# Designing a minibinder against a bacterial nuclear transport factor 2 family protein

Target sequence: MKLEKEDDSFVEKVQWLVDRALISELLFSFARALDTKDVVGYIDNYTQDAILELPDPASKSGAAITIHRNEMEDFLRKGLITGYTATHHISTNHQIVITDDTASSRAYLQAVHVKTNPLDHWDAGGWYDCKHIRTPEGWKFTHVKLTAVWITGEPGSIKPA

Starting binder, 76 residues: SEDEEIKELVEEALEAFRDGDWDAFYDLFYDLLEESGEEDPEEELAELKKMSSRDKYRRLYERFGKGNLAFYIFWL

In silico complex, binder last:
């Protein structure tokens, strides 16, 4: 009796640890795909009906825009091809809550965007709030929302002023 | 359509901005001001030229670019 109870609880705890690790890797893969300009890898992290929500580029409190998965390839290729010399998207402080086959997460993100002159970069920090679902191919995003908390430098330009 | 023409001008202006082609950027911005019915496009353009690059970007977005996905690529 007690062994069967403890075995079930142990299996559930191990599954939870495994799922946390896989979701955390998904958050790292998200950031890594941006830095390596891996458009296919970035998009493969999302379900077919998933959305990416980005804040108003002109105002911290402006209305967000929704980018559906079927819009992501064109969006990413335009952004990554016109490209900074390098970017560093640092993902940390992962908070993950798992309920059966769904999950939610928050990842702190700090991104550095290096312009043509490597002494000139702009940076942003904030959070990605995400929703996830377990699929036969692994955990995937169903929703990714960026909240920008701070920005330094001159965003929106690749070349120095 | 007029909406499609404005969207194309905005995207061309944004490309000029990213390339640092200021002559093209200002010409396209002037065209946008005229298309929008701006009362004094010369004065608006003169104020624009005094702004930082960040503020020029914000002005283009606020005036003509809301909802255009091309502006959101800088979050990448």
């Amino acid at each position: 009796m007690k062994l069967e109870k403890e075995d079930d609880s142990f299996v559930e705890k191990v599954q939870w640890l495994v799922d946390r690790a896989l979701i955390s890797e998904l958050l790292f893969s998200f950031a890594r795909a941006l830095d390596t300009k891996d458009v296919v890898g970035y998009i493969d992290n999302y379900t077919q009906d998933a959305i990416l929500e980005l804040p108003d580029p002109a105002s911290k409190s402006g209305a967000a825009i929704t980018i559906h998965r079927n819009e992501m390839e064109d969006f990413l290729r335009k952004g990554l091809i016109t490209g900074y010399t390098a970017t560093h998207h640092i993902s940390t402080n992962h908070q993950i809550v798992i309920t059966d086959d769904t999950a939610s997460s928050r990842a702190y993100l700090q991104a550095v965007h290096v312009k043509t002159n490597p002494l000139d970069h702009w940076d942003a920090g904030g959070w990605y709030d995400c929703k996830h679902i377990r699929t036969p191919e692994g955990w995937k995003f169903t929703h990714v929302k960026l909240t920008a908390v701070w920005i330094t430098g001159e965003p929106g330009s690749i070349k120095p002023a | 359509s007029e909406d499609e023409e404005i969207k194309e001008l905005v995207e061309e202006a944004l490309e000029a901005f990213r390339d640092g082609d200021w002559d093209a950027f200002y010409d396209l911005f002037y065209d946008l001001l005229e298309e929008s019915g701006e009362e004094d496009p010369e004065e608006e353009l003169a104020e624009l030229k005094k702004m930082s690059s960040r503020d020029k970007y914000r002005r283009l977005y606020e005036r003509f670019g809301k909802g255009n996905l091309a502006f959101y690529i800088f979050w990448l």

The binder's helix 5 and tail sit in a largely hydrophobic site that includes the target's L54, I65, F75, W122 and I151. Helix 4 faces the target's D56–A58 loop, and helices 1 and 4 reach its E154–K159 loop. All structures and effects here come from comparing computer predictions, with nothing measured. Each candidate is built on the best design so far and judged against it. Mutations are always in the binder.

## Helices 4 and 5 and their neighbors

What does Y57L/E62K do, given that Y57 only grazes target P57 and E62 grazes target A58?

Result: The predicted effect is negative, and the starting design stays. The model cannot place this candidate confidently, so contacts offer no explanation.

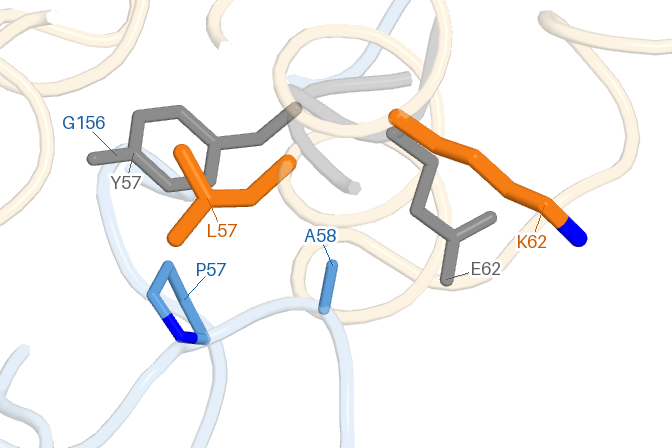
Y57L/E62K near target P57, A58 and G156, with old side chains gray, new ones orange and target residues blue. Dashes in these pictures mark polar contacts in a single prediction; a bond that most other predictions lack is treated as absent in the text.

How does D19Q/L69K fare? D19's backbone hydrogen-bonds to target K159, and L69 rests against target I65 and I67.

Result: The candidate is more likely to bind, by the model, and both mutations carry forward. K69 keeps that packing and adds a salt bridge to target E71 and a hydrogen bond to target T66's backbone, while Q19 makes little contact. Lysine's long, charge-tipped chain seems suited to this greasy patch beside an acid, though binder R18 also gains hydrogen bonds.

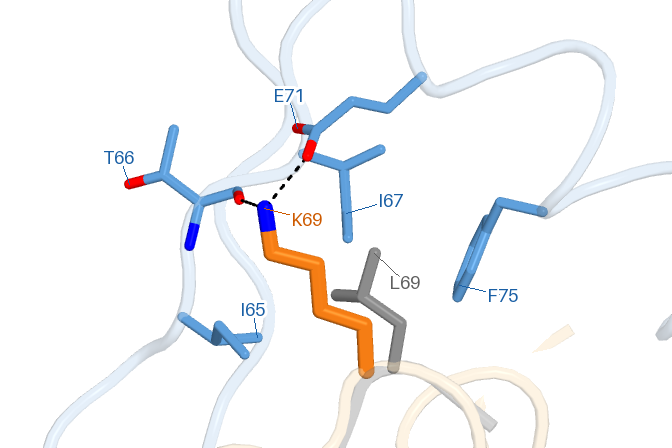
L69K with target I65, T66, I67 and E71.

What about E62K/Y72A? E62 skims target A58, while Y72 spreads across target L54–P57, I65 and F75.

Result: The predicted effect is positive, and both are kept. A72 touches only target L54, I65 and F75, K62 leans on target A58, and binder R58 now bonds to target P57's backbone. Removing the ring may let the loop settle against helix 4.

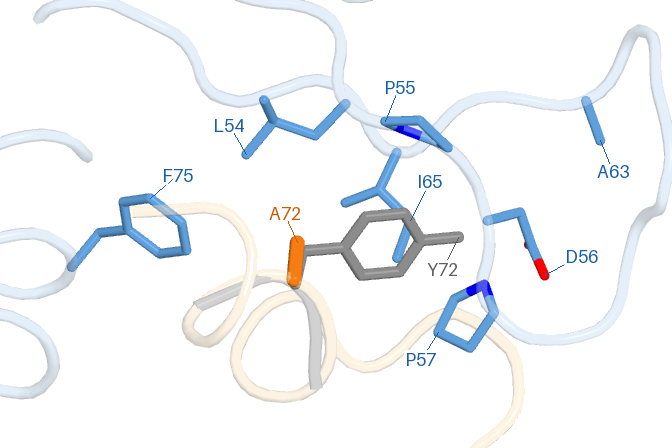
Y72A with target L54–P57, I65 and F75.

What follows from R54K/Y61F? R54 lies against target P155, and Y61 covers target D56–A58 and hydrogen-bonds to D56.

Result: By the model, binding is less likely, so neither is kept. F61 lacks the hydroxyl for that bond and leaves target P57, while K54 scarcely reaches the target. Either loss could matter.

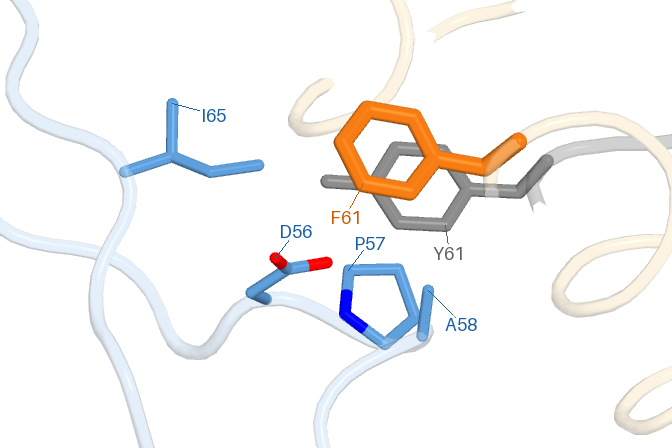
Y61F with target D56, P57 and A58.

How does K69D/I73L compare? K69 pairs with target E71, and I73 contacts target F75, K78 and G79.

Result: The predicted effect is strongly negative, and the pair is dropped. L73 keeps the same neighbors, but D69 loses the packing and puts negative charge beside target E71, making it the likelier cause.

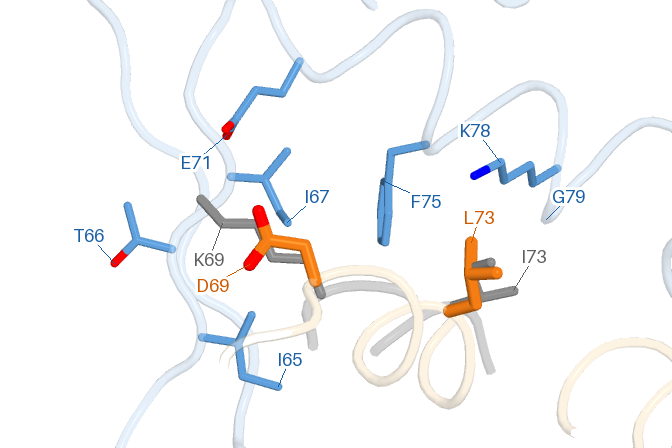
K69D/I73L with target E71, F75, K78 and G79.

What happens with K62P/F74W, where K62 touches target A58 and F74 sits on target P155 and G156?

Result: This candidate is much less likely to bind, by the model, and is discarded. W74 adds target P57 and W122, but P62 has no lasting contact and binder R58 and Y61 lose contacts with target P57. Proline may distort helix 4, or tryptophan may crowd the site.

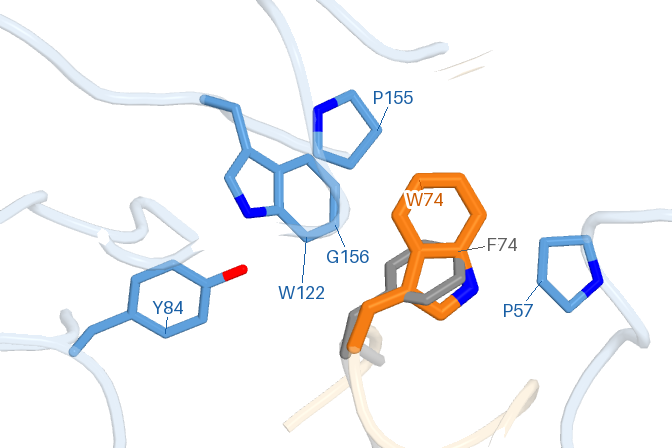
F74W with target P57, W122, P155 and G156.

And N68W/K69I? N68 brushes target I65, and K69 holds the salt bridge to target E71.

Result: The predicted effect is strongly negative, so both are rejected. No reliable binding pose emerges, leaving the cause uncertain, although isoleucine cannot form a salt bridge.

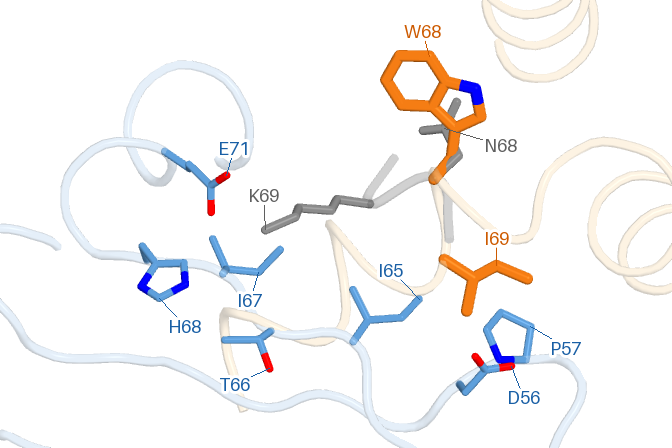
N68W/K69I laid onto the earlier design's pose, near target I65, I67 and E71.

## Helix 1 and the core of the site

What does R18L do alone? R18's side chain hydrogen-bonds to target K78's backbone, and its own backbone bonds to target S157 and I158.

Result: The model makes it less likely to bind, and R18 stays. L18 rests on target T82 and G156 without those bonds, suggesting that greasy contact cannot replace this polar anchor.

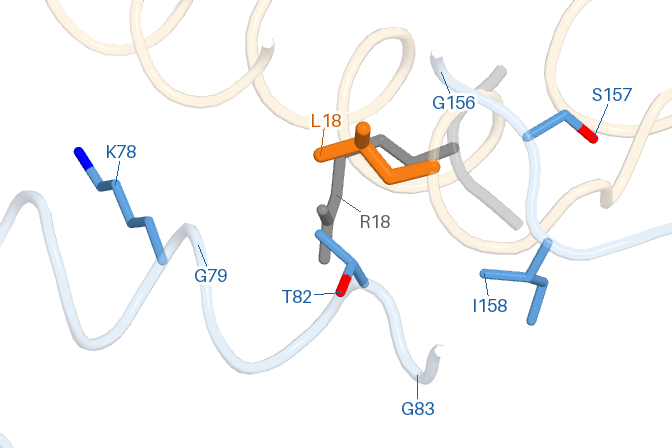
R18L with target K78, T82, G156, S157 and I158.

How does I73V/F74R fare, with I73 against target F75, K78 and G79, and F74 against target P155 and G156?

Result: The predicted effect is about neutral, and neither is adopted. Both new residues keep those neighbors. R74's backbone bonds to target Y84, but binder W75 loses its bond to target P55's backbone, so gains and losses may cancel.

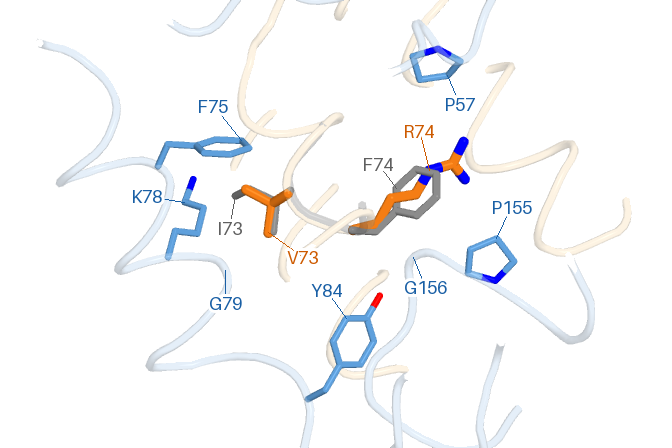
I73V/F74R with target F75, G79, Y84 and P155.

What comes of Y61W/K69R, when Y61 hydrogen-bonds to target D56 and K69 bonds to target E71 and T66?

Result: Binding becomes less likely, by the model, and both are set aside. R69 retains the salt bridge but not the T66 bond. W61 loses target D56, and other helix 4 contacts fall away, perhaps because the larger ring fits poorly.

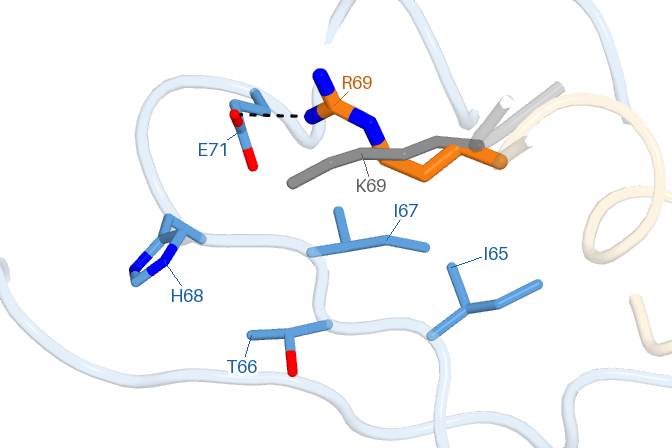
K69R with target I65, T66, I67 and E71.

What about L14V/F74M? L14 has no consistent target contact, while F74 lies on target P155 and G156.

Result: The predicted effect is positive, and both carry forward. M74 keeps that packing and its backbone bonds to target Y84, while binder W75 gains target W122, and binder R58 and F71 pack against target P57. Flexible methionine may help its neighbors settle, though V14, still away from the target, could act through the fold.

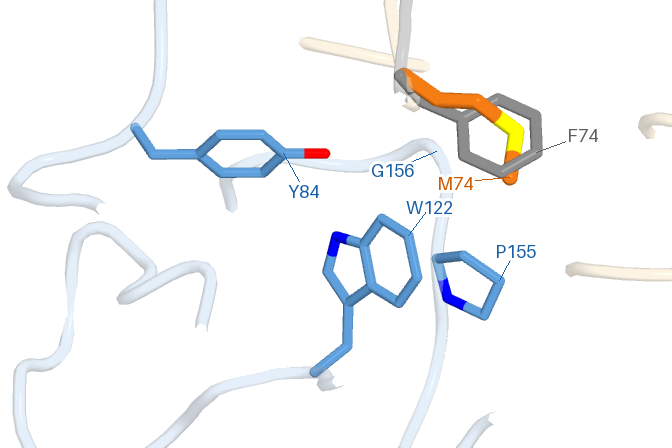
F74M with target Y84, W122, P155 and G156.

## The target's two loops

What does Q19M do? Q19 now touches target I158, and its backbone bonds to target K159.

Result: By the model, the likelihood of binding is about unchanged, and Q19 stays. M19 keeps the I158 contact without the bond, which apparently contributes little.

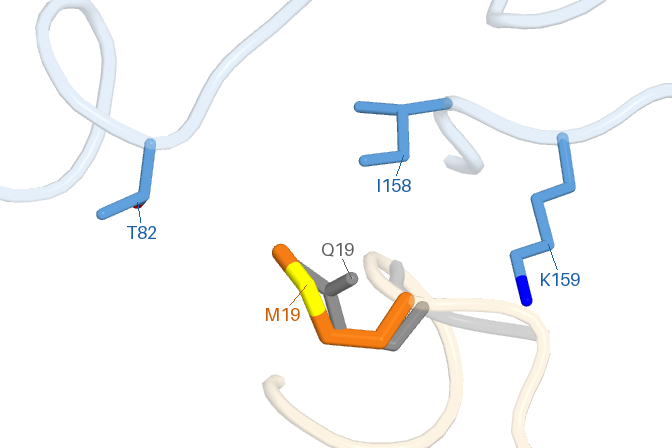
Q19M with target T82, I158 and K159.

How does F17H/Y57F compare, where F17 lies along target G156 and S157, and Y57 against target P57?

Result: The predicted effect is negative, so the pair is dropped. Both rings keep their neighbors and F57 adds target G156, so the contacts do little to explain the decline.

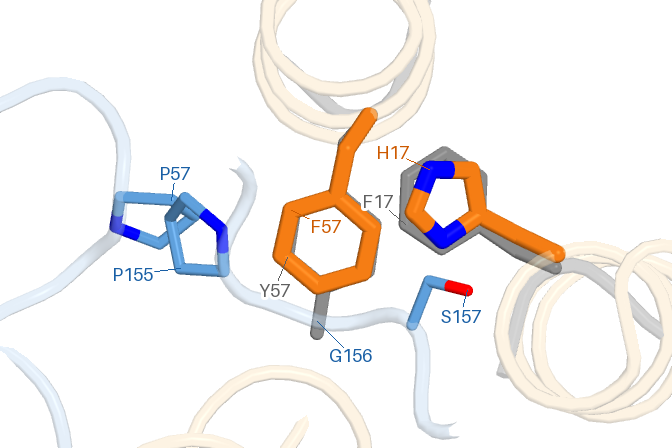
F17H/Y57F with target P57, G156 and S157.

And F17L/A72Y? F17 contacts target G156 and S157, and A72 contacts target L54, I65 and F75.

Result: The candidate is far less likely to bind, by the model, and is discarded. L17 keeps its neighbors. Y72 regains target P55–P57 and bonds to target A63's backbone, but binder R58 loses its hold on target P57. This mirrors the earlier Y72A pair and suggests crowding, though neither candidate isolates position 72.

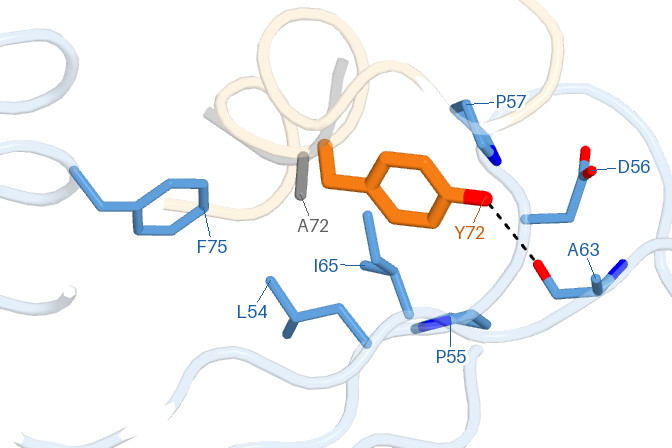
A72Y with target L54–P57, A63 and I65.

What happens with F17Y alone, at the ring beside target G156 and S157?

Result: The predicted effect is positive, and Y17 is kept. It hydrogen-bonds to target E154 and the backbone of target G156, and pairs backbone to backbone with target S157. The added hydroxyl probably helps fasten this loop while the ring preserves packing.

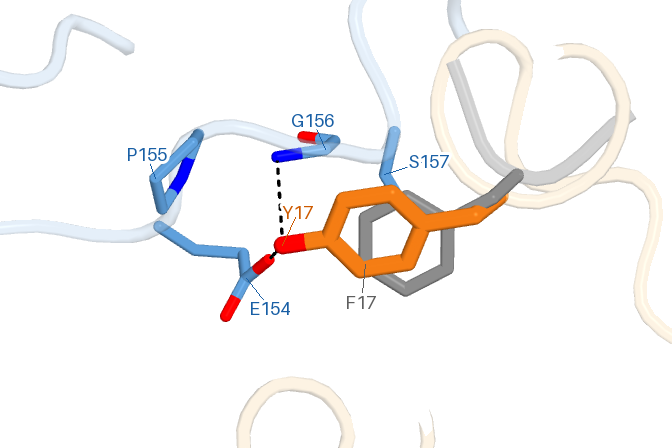
F17Y with target E154, G156 and S157.

What does R18L do next to Y17? Here R18 bonds to the backbones of target G79, T82, S157 and I158.

Result: Binding is much less likely, by the model, and R18 remains. L18 merely rests on target T82 and G156, and binder Y17 loses its bonds to target E154 and G156. Arginine seems to support its neighbor's bonds too.

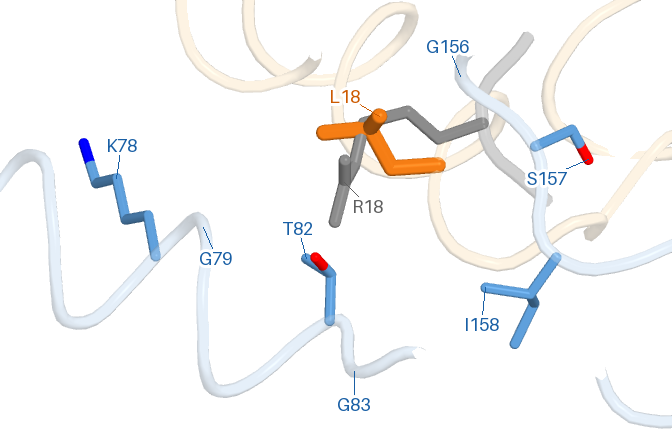
R18L with target G79, T82, S157 and I158.

How does Y61R/F71I fare? Y61 bonds to target D56 and covers target D56–A58 and I65, while F71 touches target P57.

Result: The predicted effect is strongly negative, and both are rejected. I71 keeps target P57 and adds I65, but R61 touches only P57, forming no salt bridge with target D56. Losing tyrosine's ring and hydroxyl is the likelier cause, and binder Y17 and R18 also lose bonds.

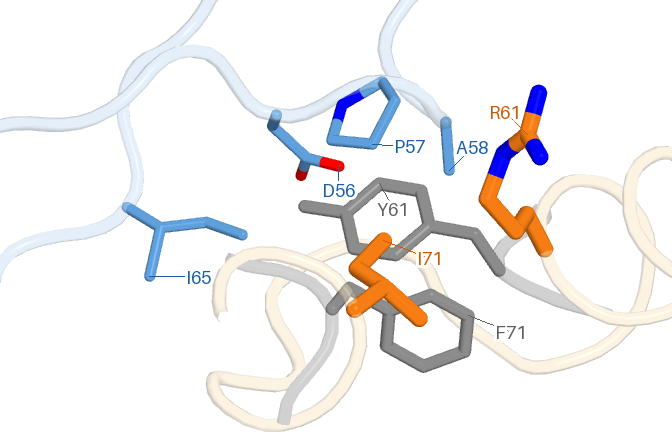
Y61R/F71I with target D56, P57, A58 and I65.

What follows from Q19D/M74F? Q19 now bonds to target T82's backbone and touches target K159, while M74 contacts target W122 and P155.

Result: The model rates this candidate less likely to bind, and neither is kept. D19 loses steady contact and F74 keeps only target P155, so either could be responsible.

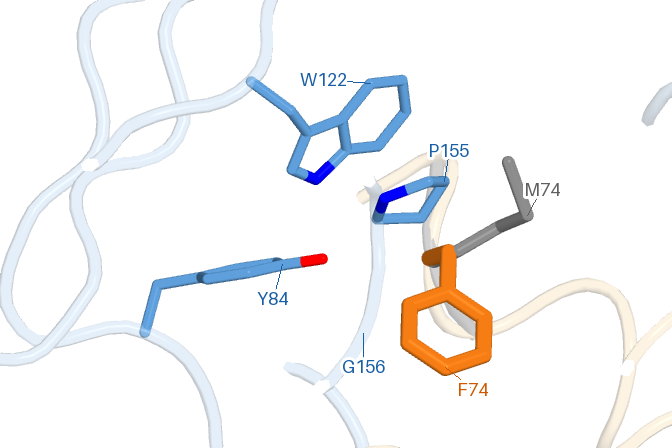
M74F with target Y84, W122 and P155.

## What the target asks of a binder

The best design overall carries L14V/F17Y/D19Q/E62K/L69K/Y72A/F74M. It has a confidently predicted interface and, by the model, is far more likely to bind than the start.

Final sequence: SEDEEIKELVEEAVEAYRQGDWDAFYDLFYDLLEESGEEDPEEELAELKKMSSRDKYRRLYKRFGKGNKAFAIMWL

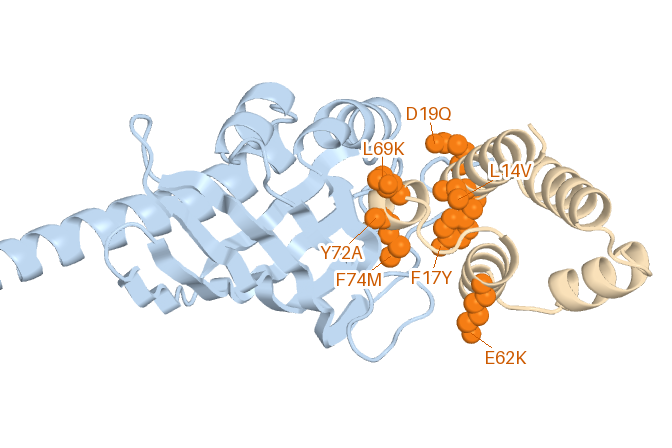
The final complex, with the target pale blue, the binder pale orange and side chains changed from the start as orange spheres.

The predictions favor hydrogen-bonding side chains on helix 1, with Y17 and R18 holding the target's E154–I158 stretch and R18 also reaching target G79 and T82. Single mutations support both choices. Position 19 accepts glutamine or methionine.

Evidence elsewhere comes from paired mutations. It favors tyrosine at 61 against target D56, lysine at 69 across target I65 and I67 to E71, a small residue at 72, and aliphatic side chains at 73 and 74. Binder W75 sits among target L54, W122, L146 and I151, and binder L76 lies on target F75 and G79, but neither is varied here.

The predictions argue against leucine at 18 and, less directly, against an acid at 69, proline at 62, replacing Y61, or large rings at 72 and 74, where added contacts accompany losses on helix 4.